Redesigning a nanobody against translation initiation factor 1A

The target, translation initiation factor 1A from Saccharolobus islandicus: MPKKDRAQEAPSRDVPKPEEGQTICVVKKMLGGDHLVVLCMDGKERLARIPGKIRKKMWMREGDVVLVGIWDFQPNRCDILYKYGNDEIKRLVNENIISREVIDQLRG

The starting binder, a 123-residue nanobody: EVQLVESGGGLVQPGGSLRLSCAASGFRFVLYTMSWVRQAPGKGLEWVATINPINKKTDYVDSVKGRFTISRDNAKKSLYLQMNSLRAEDTAVYYCAASAYLPGRPPYEFDYRGQGTLVTVSS

Every structure and every effect on binding described here is predicted by computer rather than measured. Residues are numbered sequentially along each chain, not by an antibody scheme.

The site combines a target helix (Glu101, Val102, Gln105, Leu106), the loop before it (Asn96, Ile98), a strand and adjoining loop (Leu39, Met41, Asp42), and the loop around Pro18. Of the binder's three binding loops, CDR1 lies against the helix, Leu39 and Met41. CDR2 meets Met41, Asn96, Ile98 and Glu101, while CDR3 reaches Pro18, Met41 and Asp42. Each variant makes one swap in the parent sequence, the best design so far, and is compared with it.

1. What happens with Pro53Asn, in the binder's CDR2? Prediction: the variant is more likely to bind, by the model, and becomes the parent sequence. Proline and asparagine both only graze the target's Ser99 and Val102, so the contacts do not explain the gain. Removing proline's backbone constraint may let the loop settle more comfortably.

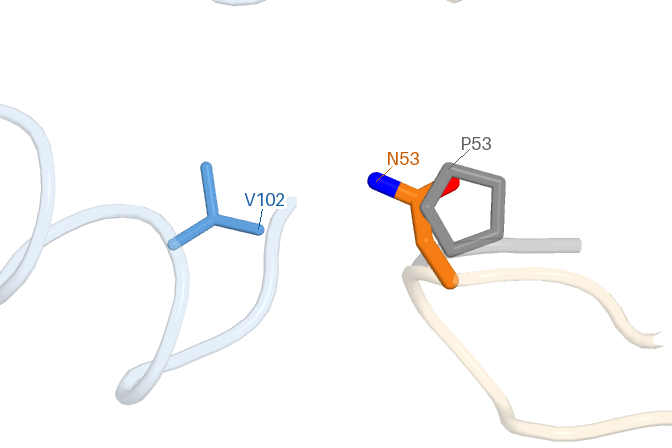
Pro53Asn beside target Val102, with the old side chain in gray, the new one in orange and the target residue in blue. Dashes in these pictures mark polar contacts in a single prediction; only those that persist from model to model count as bonds in the text.

2. How does Ala100Tyr, in CDR3, fare? Prediction: by the model, binding is far less likely, and alanine stays. Its methyl group rests against the target's Asp42, whereas with tyrosine the binder has no reliable placement. The aromatic ring is probably too large for this spot.

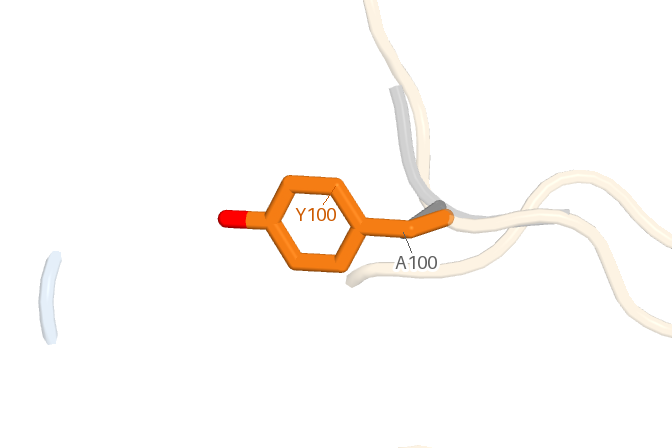
Ala100Tyr, with the parent overlaid on the variant's pose and no target residue near enough to draw.

3. What does Leu31Met do in CDR1? Prediction: it makes the nanobody far less likely to bind, and the swap is dropped. Leucine nestles against Val102, Gln105 and Leu106 on the target helix; with methionine, the model cannot position the binder with confidence. Both are hydrophobic, which suggests that leucine's branched shape matters here.

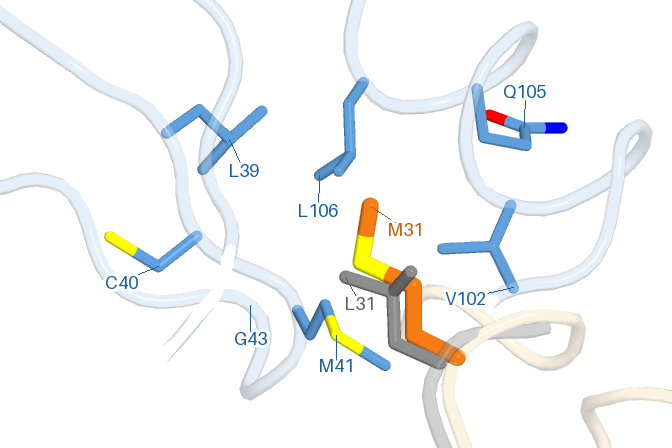
Leu31Met among target residues including Met41, Val102, Gln105 and Leu106.

4. What follows from Asn55Leu, in CDR2? Prediction: this variant is far less likely to bind, so the parent sequence stands. The binder's Asn55 lies against the target's Asn96, and no dependable complex emerges with leucine. A polar amide may suit that polar neighbor better than a hydrocarbon does, or it may help the binder's loop turn.

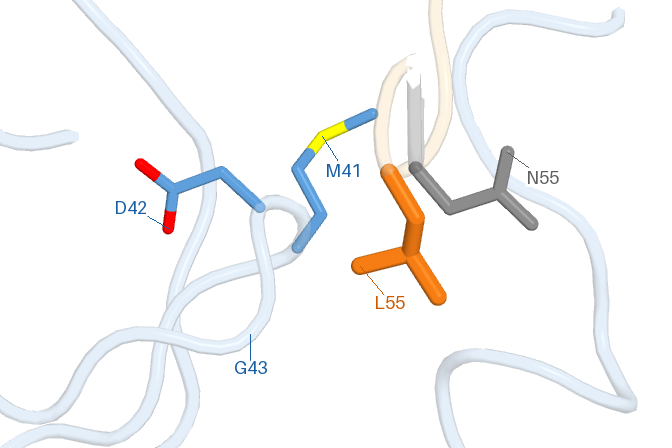
Asn55Leu, with the parent overlaid on the variant's pose, near target Met41, Asp42 and Gly43.

5. What is the effect of Glu109Tyr, in CDR3? Prediction: binding becomes more likely, by the model, and Tyr109 joins Asn53 in the parent sequence. Neither glutamate nor tyrosine touches the target consistently, and the binder's Ile54 loses its contact with target Met41, so the contacts leave the gain unexplained. An indirect effect on loop shape or overall charge is possible.

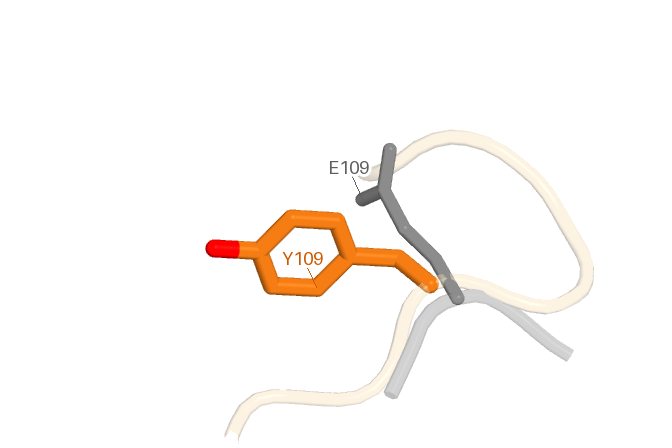
Glu109Tyr, with no target residue near enough to draw.

6. How does the design respond to Pro103Gly, in CDR3? Prediction: it is far less likely to bind, and proline is kept. The proline ring sits against the target's Pro18 and Glu19, while the glycine variant finds no convincing placement. Glycine removes the side chain and frees the backbone, and either change could be costly.

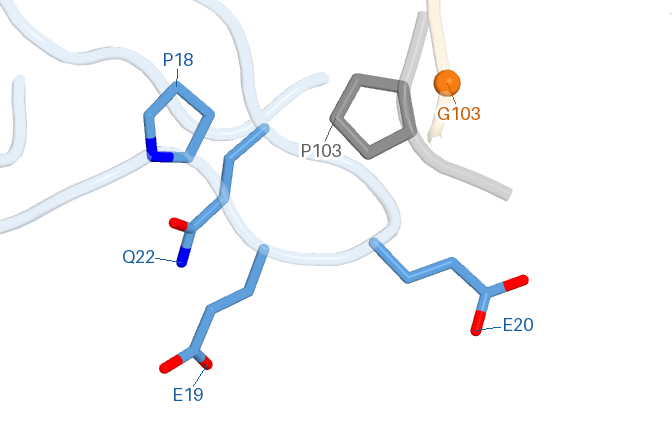
Pro103Gly beside target Pro18, Glu19, Glu20 and Gln22.

7. What about Val30Asn, in CDR1? Prediction: the model makes binding far less likely, so valine remains. Valine presses against Glu101, Val102 and Gln105 of the target helix; with asparagine, the arrangement of the complex is uncertain. Glutamate and glutamine have nonpolar stems, which together with Val102 plausibly favor a hydrophobic partner.

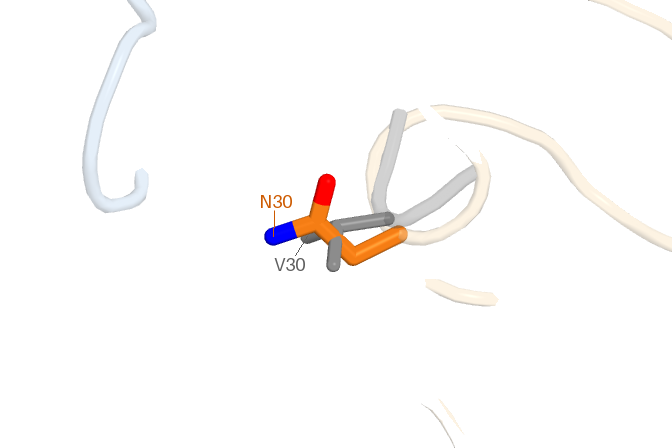
Val30Asn, with the parent overlaid on the variant's pose and no target residue within drawing range.

8. Where does Arg28Lys, in CDR1, leave the design? Prediction: less likely to bind, and the swap is set aside. Arginine lies along the target's Leu39 and Gln105, which lysine only brushes. Elsewhere, binder Ile54 gains contact with target Ser99, and binder Asn74 stops packing against target Glu101. Since the positive charge is preserved, poorer packing is the likelier cause.

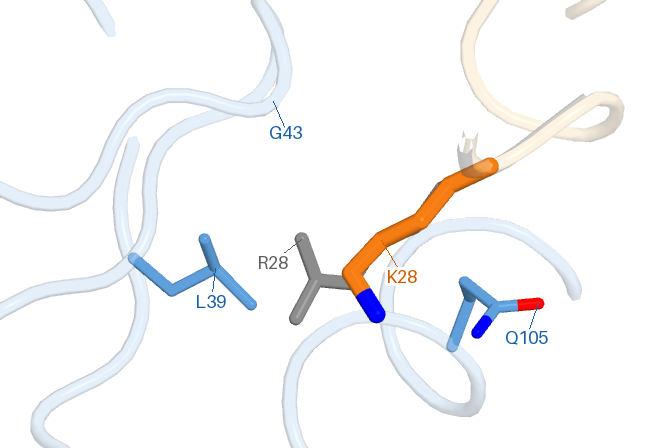
Arg28Lys beside target Leu39, Gly43 and Gln105.

9. What does Arg28Met do at the same position? Prediction: the variant is slightly more likely to bind and becomes the parent sequence. Methionine keeps the contacts with the target's Leu39 and Gln105 and also reaches Gly43. This position appears to need no charge, just a side chain that fits closely against the nonpolar Leu39 and nearby Gln105.

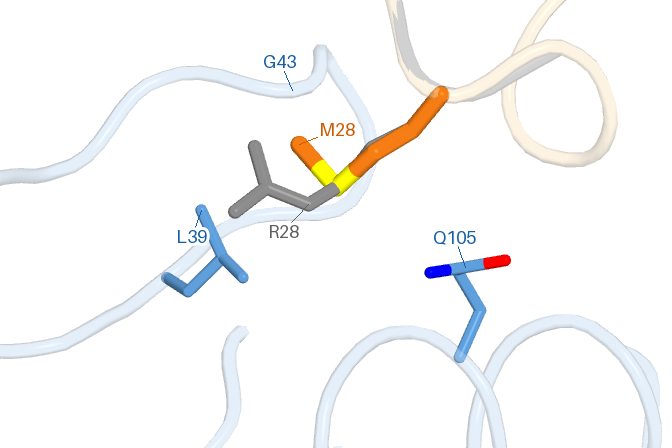
Arg28Met beside target Leu39, Gly43 and Gln105.

10. How does Pro103Gly fare with Met28 now in place? Prediction: binding is again far less likely, and the parent sequence is unchanged. Proline's contacts with target Pro18 and Glu19 give way to a complex that cannot be modelled confidently. The change in CDR1 evidently does not make up for glycine in CDR3.

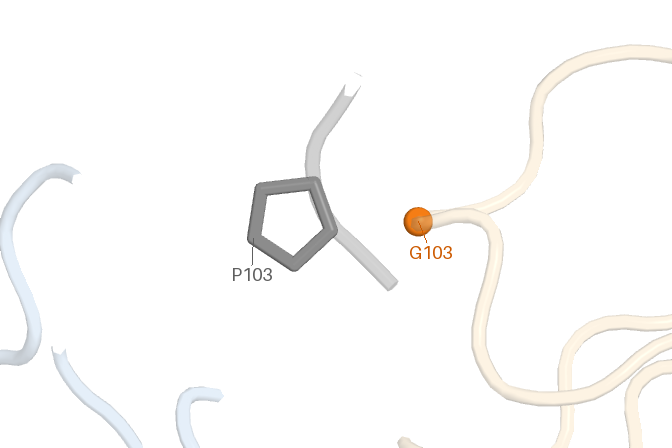
Pro103Gly, with the parent overlaid on the variant's pose and no target residue close enough to show.

11. What comes of Met28Leu, in CDR1? Prediction: the variant is about as likely to bind as the parent sequence, which keeps methionine. Leucine holds on to target Leu39 and Gln105 but not Gly43, while the binder's Tyr32 gains a hydrogen bond to the backbone of target Asp42. These changes may offset each other, or both may matter little.

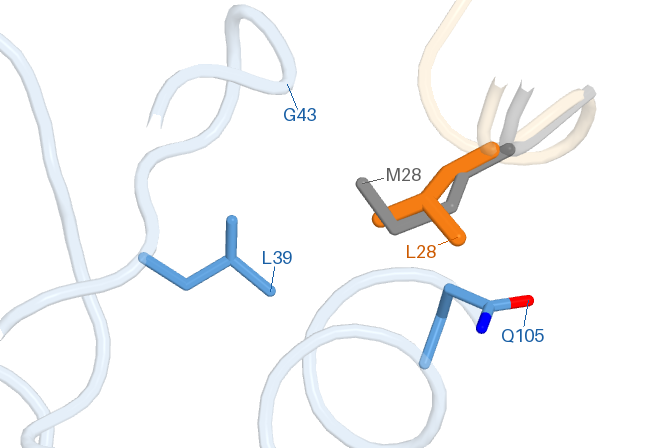
Met28Leu beside target Leu39, Gly43 and Gln105.

12. What happens with Leu102Arg, in CDR3? Prediction: by the model, this variant is less likely to bind, and leucine stays. Leucine rests on the target's Asp42, an acid that might seem a natural partner for arginine, but the new positive charge lands near the target's Lys44. The binder's Met28 also loses target Leu39 and Gly43, and its Lys56 loses a salt bridge to target Glu101. Repulsion and these losses probably outweigh the new contacts of binder Ile54 and Tyr101 with target Met41, and of binder Pro103 with target Thr23.

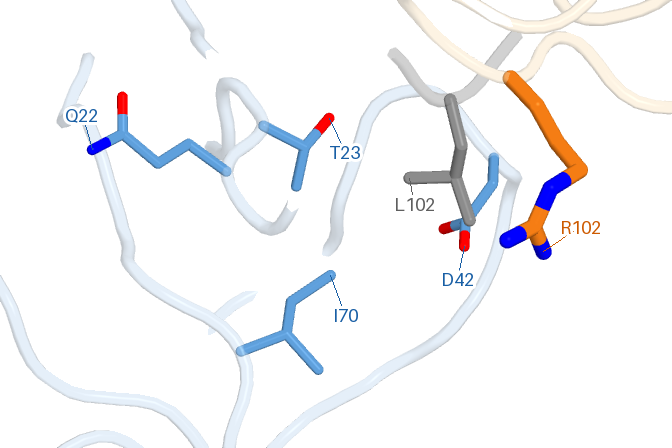
Leu102Arg among target Gln22, Thr23, Asp42 and Ile70.

13. What does Ala100Tyr do now that the binder carries Met28 and Tyr109? Prediction: once more, the nanobody is far less likely to bind, and the swap is discarded. Alanine still sits against target Asp42, and tyrosine again leaves the binder's placement in doubt, consistent with limited room.

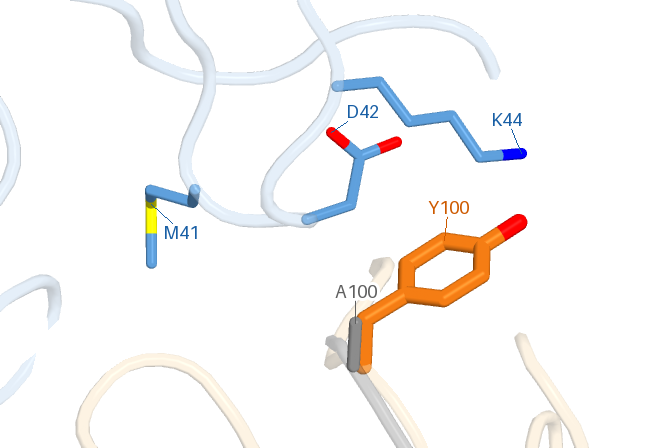
Ala100Tyr beside target Met41, Asp42 and Lys44.

14. How does Pro103Val, in CDR3, compare? Prediction: binding is about equally likely, so proline is retained. Valine preserves the contacts with target Pro18 and Glu19 and adds Glu20, while the binder's Tyr101 picks up target Met41, with no clear benefit. Set beside glycine, this suggests that a compact nonpolar side chain matters more than the proline ring itself.

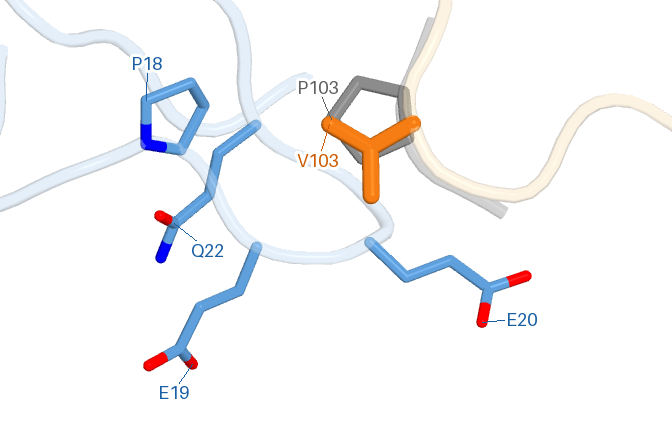
Pro103Val beside target Pro18, Glu19, Glu20 and Gln22.

The best design overall combines Arg28Met, Pro53Asn and Glu109Tyr. By the model, it is far more likely to bind than the starting nanobody, although its interface is predicted with only moderate confidence.

Its sequence: EVQLVESGGGLVQPGGSLRLSCAASGFMFVLYTMSWVRQAPGKGLEWVATINNINKKTDYVDSVKGRFTISRDNAKKSLYLQMNSLRAEDTAVYYCAASAYLPGRPPYYFDYRGQGTLVTVSS

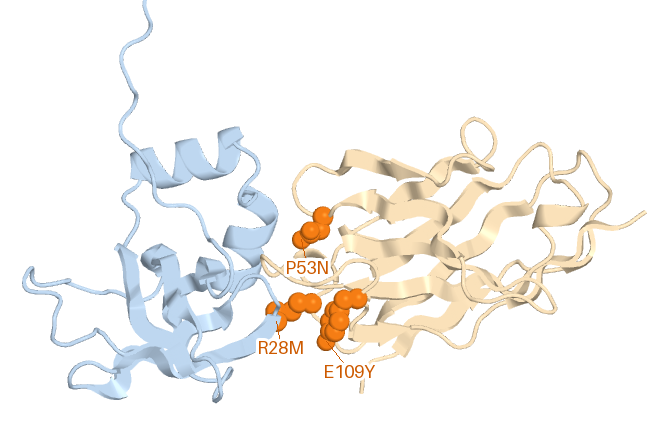
The whole final complex, with the target in pale blue, the binder in pale orange and the side chains that differ from the start as orange spheres.

What does this target want from a binder? In CDR1, the predictions favor close-fitting hydrophobic side chains: Val30 and Leu31 against the target helix, and methionine or leucine at position 28 against target Leu39 and Gln105. In CDR3 they favor small Ala100 and uncharged Leu102 beside target Asp42, with proline or valine at 103 against target Pro18 and Glu19. In CDR2 they favor polar Asn55 against target Asn96. The binder's Asn53 and Tyr109 are also preferred, despite having little or no direct contact.

The modelled interface further includes binder Ile54 against target Asn96 and Ile98. The target's Glu101 takes a salt bridge from binder Lys56 and a hydrogen bond from Asn74 in the binder's framework. No variant changes these three binder residues, so their importance is untested.

The swaps to avoid, according to the predictions, are lysine at binder position 28, asparagine at 30, methionine at 31, leucine at 55, tyrosine at 100, arginine at 102 and glycine at 103. In CDR1, even a chemically similar replacement can lower predicted binding, so the shape of a side chain deserves as much attention as its charge or polarity.